User: The target is a protease inhibitor I42 family protein from Pseudomonadota, possibly a single domain of it: MLIVSVGVPFDVPLNSTPTTGYLWELPSSPVGVELLGSDFKQGPAAAMGDGGTQVFHLRANTSGSYKLNFQLKRRWESTPIETMEVEVKTRN

The starting binder is a nanobody: EVQLVESGGGLVQPGGSLRLSCAASGFTFDEYSMSWVRQAPGKGLEWVATIFSSGSISDYVDSVKGRFTISRDNAKKSLYLQMNSLRAEDTAVYYCAKRAKYGGDYESRGQGTLVTVSS

In silico complex, binder last:
Amino acid sequence: MLIVSVGVPFDVPLNSTPTTGYLWELPSSPVGVELLGSDFKQGPAAAMGDGGTQVFHLRANTSGSYKLNFQLKRRWESTPIETMEVEVKTRN
Amino acid sequence: EVQLVESGGGLVQPGGSLRLSCAASGFTFDEYSMSWVRQAPGKGLEWVATIFSSGSISDYVDSVKGRFTISRDNAKKSLYLQMNSLRAEDTAVYYCAKRAKYGGDYESRGQGTLVTVSS
């Protein structure tokens, strides 16, 4: 569980291999959490040159507890091969 | 050893401008989101702005939107804050902060640079 401050951005890094076509997506953000964008960083230790980290940038705009449901999928496929739930709670 | 060194603070009249700089060393600068945080006299730390690792996305506390611009130069390992239309309530010590890779916590910050906005 991730503890964050209301109104202050936070990051969620997820490993991916985009050359395989598999990327993490956040299909919908919970009400009260804004997706600000994402970056991809090539991992220097990946050795194969194909792997890295997608970093999602978010902000909780209201106090609460939230669940971020990420899906690992190819953009042309409807069914993800993996899901990840990140629980986020605002500190008071 | 991680080092963050702020500069560019000073005394300025309301409506004036200042540009803050931060020189970073001891870590892979382009892998981290970076923030400016500030502490007014007798107050706690307040988040001001964050620029994400690529430099293409940034975010600001509402009270500075439209007046402050955060930027970074990853080749020079430097973080900047352009502060325009300064107000008395912007008076604070400003710190450059290295963000954790996961979450929103700060792993390191510098010694700070004082900005005083006064008539």

Where does it sit on the target?

Reply: It is modelled against strands carrying the target's Asp11, Asp39, Lys41 and His57, and a loop carrying Val8 and Pro9. Numbering is sequential along each chain, with no antibody scheme applied. All structures and binding effects here are model predictions, so experiments might show something different.

User: How is binding affected by Arg99→Tyr in CDR3?

Reply: Negatively, and by a large predicted margin. Arg99 forms a salt bridge with the target's Asp11 and a hydrogen bond to the backbone of its Pro9. With tyrosine, the binder has no reliable placement, so this design may depend on that charge pair.

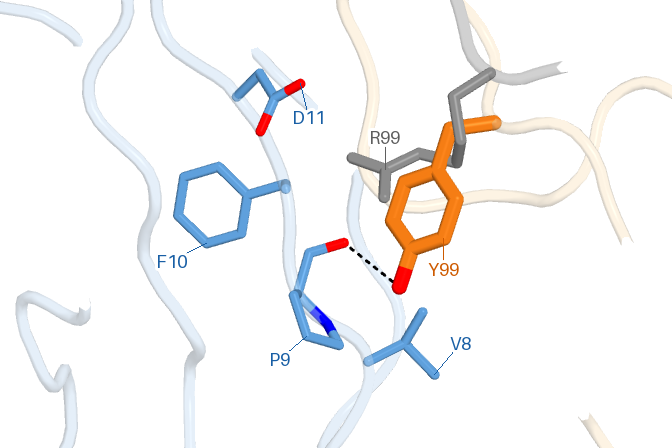
Arg99→Tyr near target Pro9 and Asp11, with the old side chain gray, the new one orange and target residues blue. In every panel, a dashed line is a polar contact in that particular model; the discussion ignores those that don't recur across predictions.

User: True or false: Ser33→Asn in CDR1 changes binding very little.

Reply: False; predicted binding deteriorates sharply. Ser33 hydrogen-bonds to the target's Asp11, while the variant cannot be positioned with confidence. Asparagine also makes hydrogen bonds, but may be too long for this spot.

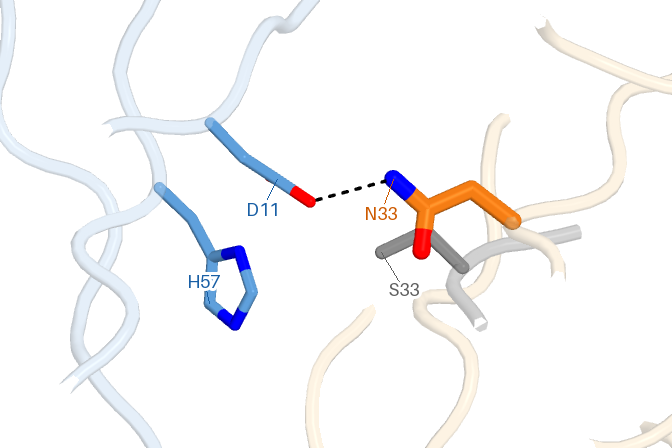
Ser33→Asn beside target Asp11 and His57.

User: What would you expect from Thr50→Val/Tyr106→Leu?

Reply: Expect roughly unchanged binding. In CDR2, Thr50 only grazes the target's Pro9, whereas the nonpolar valine rests against it. In CDR3, Tyr106 brushes the target's Val8, and leucine keeps no lasting contact. A gain and a loss might cancel, and neither mutation is kept.

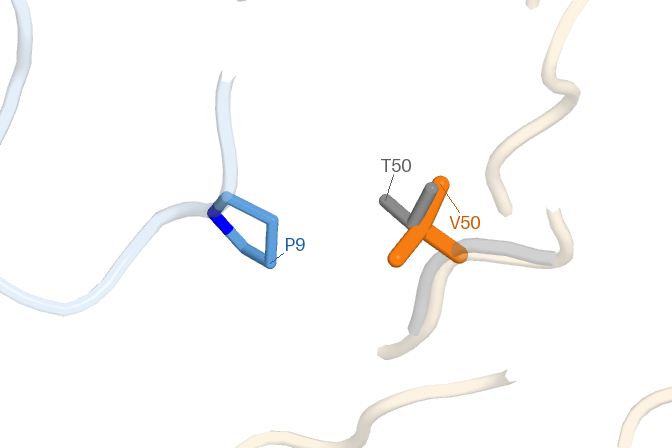
Thr50→Val next to target Pro9.

User: Does the Gly103→Ile variant show enhanced affinity over the starting design?

Reply: No, predicted affinity is greatly diminished. Gly103 in CDR3 makes a backbone-to-backbone hydrogen bond with the target's Asp11, and the variant finds no convincing fit. Such a bond brings the main chains close together, which a branched side chain could obstruct.

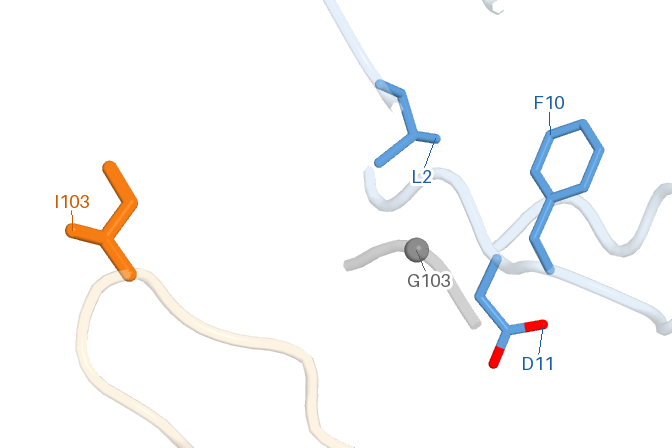
Gly103→Ile laid onto the earlier design's pose, with target Leu2, Phe10 and Asp11.

User: How does Ile57→Tyr in CDR2 affect binding?

Reply: Very negatively, in the prediction. The binder's Ile57 lies against the target's Gly37, where the lack of a side chain allows a close approach. The variant's placement is uncertain; perhaps the longer aromatic side chain cannot fit there.

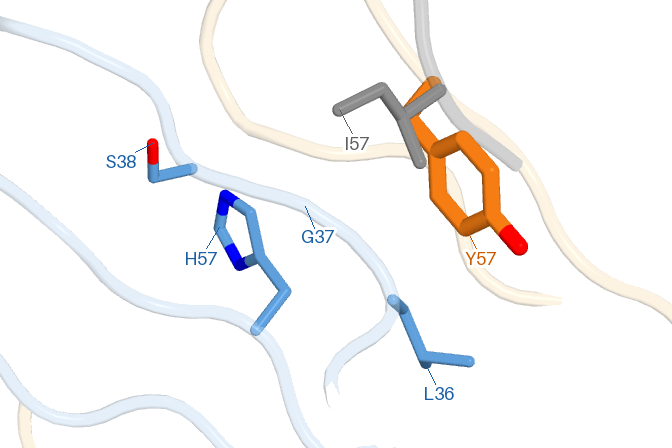
Binder Ile57→Tyr near target Leu36, Gly37, Ser38 and His57.

User: True or false: Phe52→Leu in CDR2 makes little difference.

Reply: False; computed binding is far worse. Phe52 nestles against the target's Pro9, Leu36 and His57, and no dependable arrangement emerges with leucine. Hydrophobicity alone seems insufficient, and the broad, flat ring may be needed to span this patch.

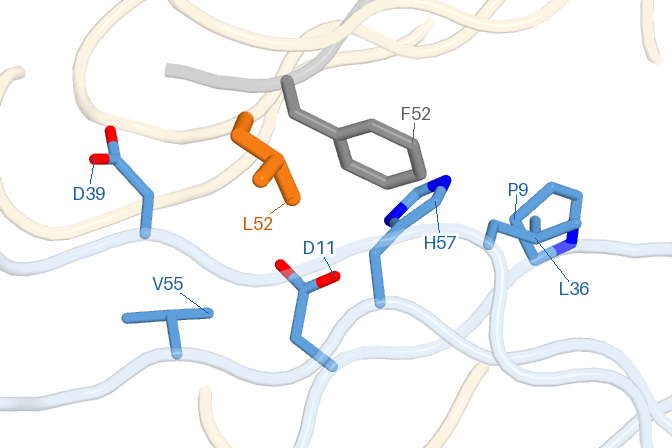
Phe52→Leu among target Pro9, Leu36 and His57.

User: What would you expect from Phe52→Pro?

Reply: Expect much weaker binding, likely. The ring that meets the target's Pro9, Leu36 and His57 is again removed, and the complex is again uncertain. Proline also constrains the backbone, but the missing ring could explain both results.

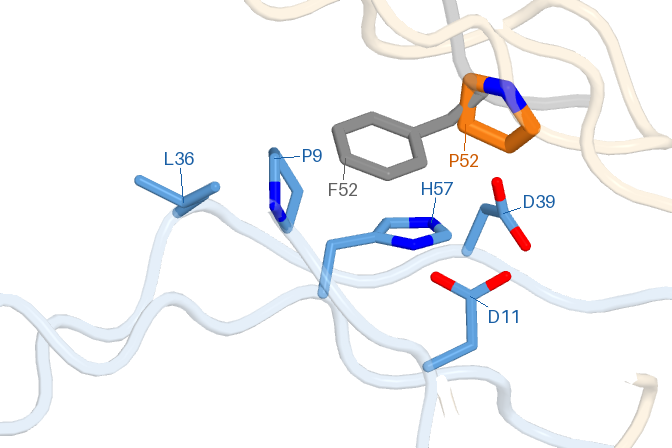
Phe52→Pro among target Pro9, Leu36 and His57.

User: Does Glu31→Gln in CDR1 enhance affinity?

Reply: No, modelled affinity is diminished. Glu31 has only a glancing contact with the target's Lys41, yet the variant lacks a trustworthy placement. So light a contact explains little, though glutamine would give up any longer-range attraction to the lysine.

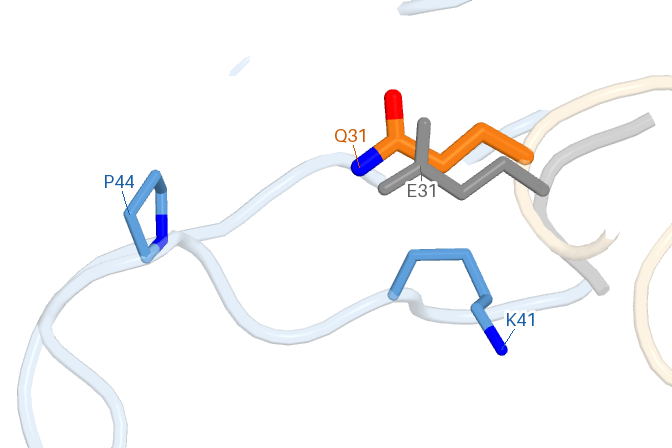
Glu31→Gln near target Lys41 and Pro44.

User: How is binding affected by Tyr102→Thr in CDR3?

Reply: Positively, according to the prediction, and this becomes the best design so far. Tyr102 lies against the target's Leu2, Val12 and Pro13, while threonine retains Leu2 and Pro13. The contacts alone do not explain the gain, although a compact residue may let the loop settle more easily.

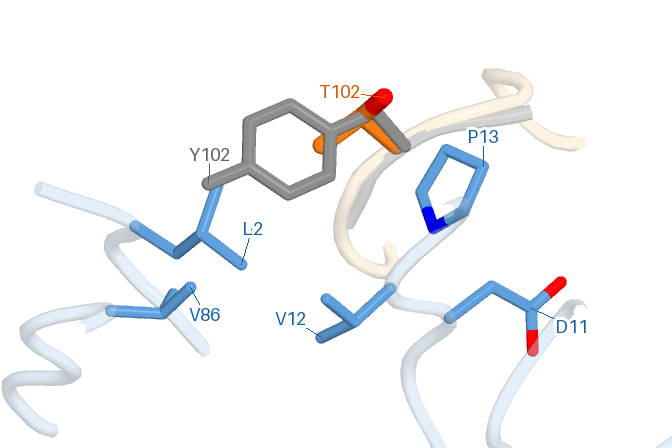
Tyr102→Thr beside target Leu2, Val12 and Pro13.

User: True or false: compared with that design, Ser56→Arg/Arg99→Tyr changes binding very little.

Reply: False; predicted binding improves, and both mutations are carried forward. In CDR2, Ser56 hardly reaches the target's Asp39, whereas arginine forms a salt bridge with it and hydrogen-bonds to the target's Ser38 backbone. Tyr99 gives up the salt bridge to the target's Asp11, but keeps the bond to its Pro9 backbone and leans on that proline.

Arg99→Tyr alone is very damaging in the starting design, so context matters. Arg56 plausibly compensates, but Thr102 is now present too, and neither new mutation can be credited separately.

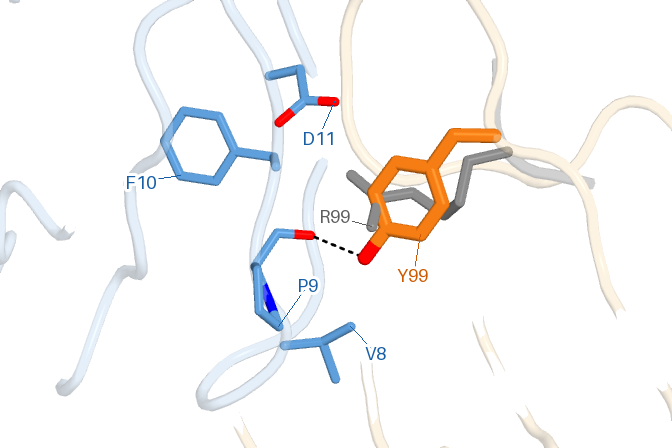
Arg99→Tyr with target Val8, Pro9, Phe10 and Asp11.

User: What would you expect if Tyr99→Gln were applied next?

Reply: Expect about the same binding, so Tyr99 stays. Glutamine exchanges tyrosine's contacts with the target's Pro9 for a hydrogen bond to its Asp11. In this background, the two ways of engaging the target appear comparable.

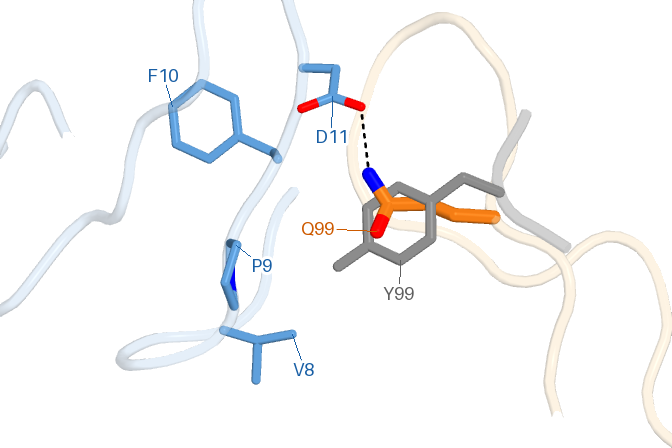
Tyr99→Gln near target Pro9 and Asp11.

User: Does Ser53→Leu/Tyr99→Glu show enhanced affinity over the best design so far?

Reply: No, computed affinity falls steeply. In CDR2, Ser53 hydrogen-bonds to the target's Asp39, while leucine instead meets its Lys41 and Val55. Glu99 loses the contacts with the target's Pro9 and puts a negative charge near its Asp11. Elsewhere, binder Asp30 loses a salt bridge to target Lys41, and binder Thr102 leaves target Leu2 and Pro13. Repulsion is a plausible cause, but this variant does not separate the mutations.

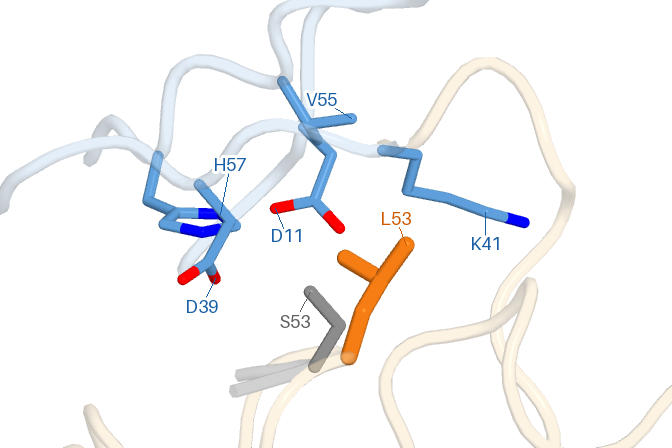
Ser53→Leu near target Asp39, Lys41 and Val55.

User: How is binding affected by Tyr106→Leu alone?

Reply: Negatively, the prediction says. Tyrosine's light touch on the target's Val8 disappears, which seems too little to explain the drop. In the earlier neutral pairing, Val50 may offset this cost, although the backgrounds also differ.

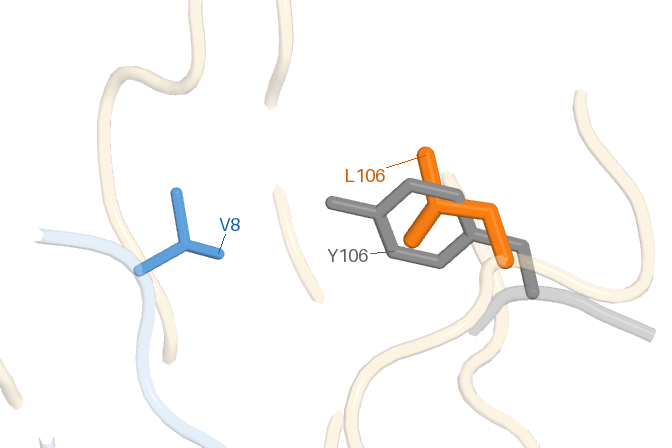
Tyr106→Leu beside target Val8.

User: True or false: Ser53→Pro/Thr102→Ile leaves binding nearly unchanged.

Reply: False; modelled binding deteriorates greatly. Proline loses serine's hydrogen bond to the target's Asp39, only skimming that residue and the target's His57. Ile102 touches the target's Leu2 and Pro13 as threonine does, and the binder shifts position. Proline may distort CDR2, but isoleucine could contribute too.

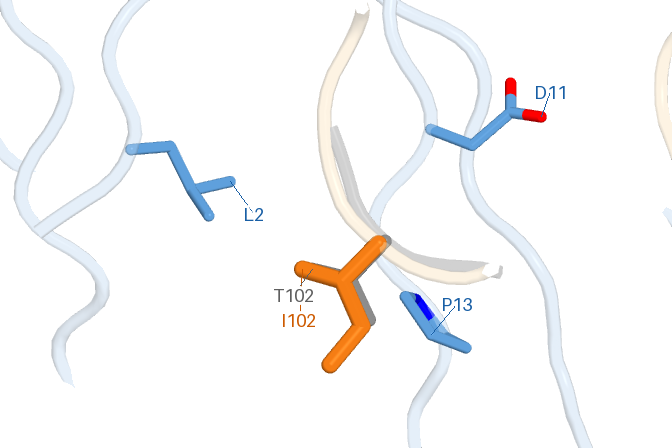
Thr102→Ile near target Leu2, Asp11 and Pro13.

User: What would you expect from Ser53→Leu by itself?

Reply: Expect stronger binding, probably, and the mutation is kept. Serine's hydrogen bond to the target's Asp39 gives way to leucine fitting against its Asp39, Lys41 and Val55. Covering the valine and the carbon portions of those charged side chains seems worth more than the bond. This also points to Glu99, alone or in combination, as the trouble in Ser53→Leu/Tyr99→Glu.

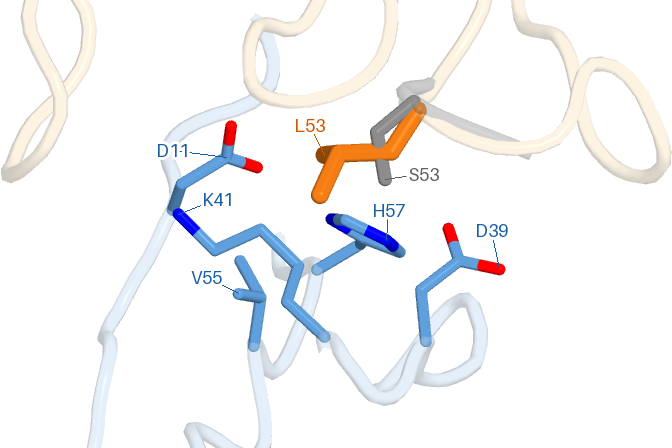
Ser53→Leu with target Asp39, Lys41, Val55 and His57.

User: Does Asp105→Tyr in CDR3 enhance affinity over that design?

Reply: No, predicted affinity is diminished. Asp105 forms a salt bridge with the target's Arg91. Tyrosine lies against the target's Ile3 and Arg91 and hydrogen-bonds to the Ile3 backbone, but these contacts apparently do not repay the lost charge pair.

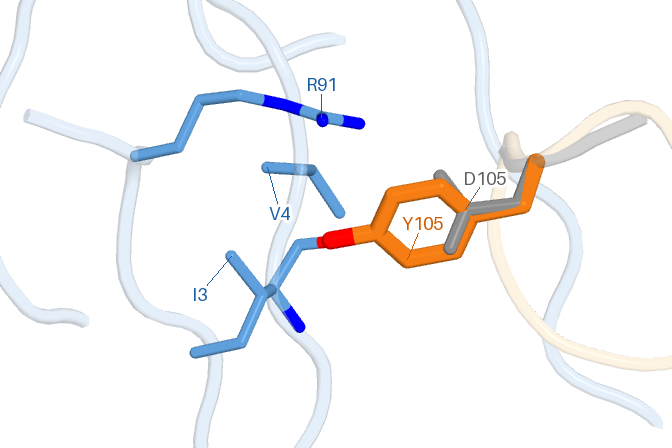
Asp105→Tyr near target Ile3, Val4 and Arg91.

User: How is binding affected by Ser33→Glu in CDR1?

Reply: Negatively, with a large computed loss. Serine's hydrogen bond to the target's Asp11 is replaced by no clearly defined interface. Glutamate could repel that aspartate, but neutral asparagine also fares badly, so size or bonding geometry is the likelier shared cause.

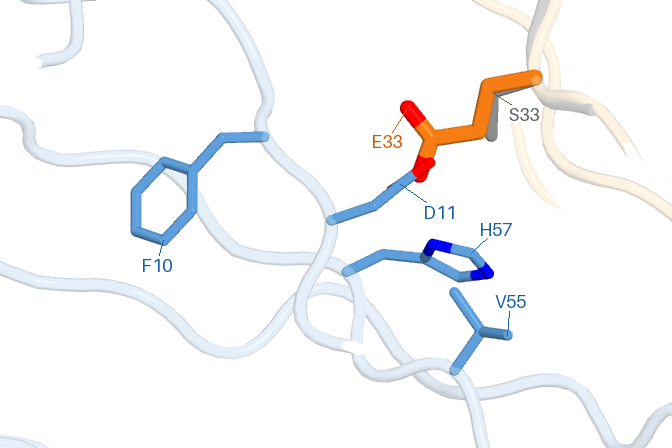
Ser33→Glu laid onto the earlier design's pose, with target Asp11, Val55 and His57.

User: Which design is best overall?

Reply: The one carrying Ser53→Leu/Ser56→Arg/Arg99→Tyr/Tyr102→Thr, which has a confidently modelled interface and is predicted to bind far better than the start: EVQLVESGGGLVQPGGSLRLSCAASGFTFDEYSMSWVRQAPGKGLEWVATIFLSGRISDYVDSVKGRFTISRDNAKKSLYLQMNSLRAEDTAVYYCAKYAKTGGDYESRGQGTLVTVSS

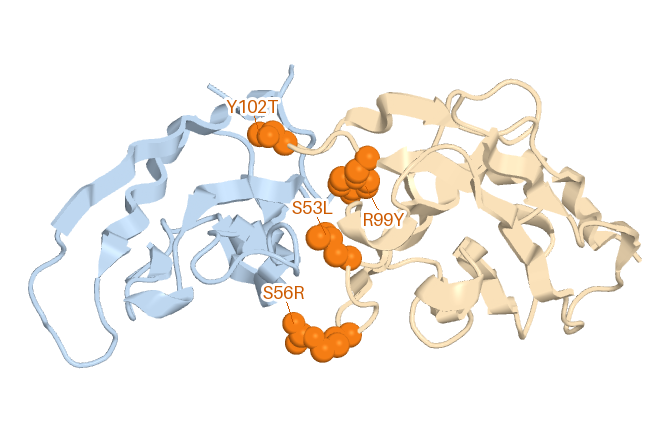
The final complex, with the target pale blue, the binder pale orange and side chains that differ from the start as orange spheres.

User: What does this target want from a binder?

Reply: Around the target's Asp11, the predictions favor small binder residues that hydrogen-bond to it: Ser33, and Gly103 through its backbone. They favor aromatic Phe52 on the target's Pro9, Leu36 and His57, with Ile57 over its Gly37, Leu53 against its Lys41 and Val55, and compact Thr102 by its Leu2 and Pro13. Once Arg56 and Thr102 are present, binder position 99 accepts tyrosine or glutamine.

Complementary charges complete the favored interface, with binder Arg56 at target Asp39, binder Asp105 at target Arg91 and binder Glu31 near target Lys41. The binder's Trp47, Ser54 and Asp59 also make contacts, though no variant tests them.

The predictions argue against larger side chains at binder positions 33, 57 and 103, losing the ring at 52 or 106, and neutralizing 31 or 105. An acid at 99 and proline at 53 also look unfavorable, though that evidence comes only from paired mutations.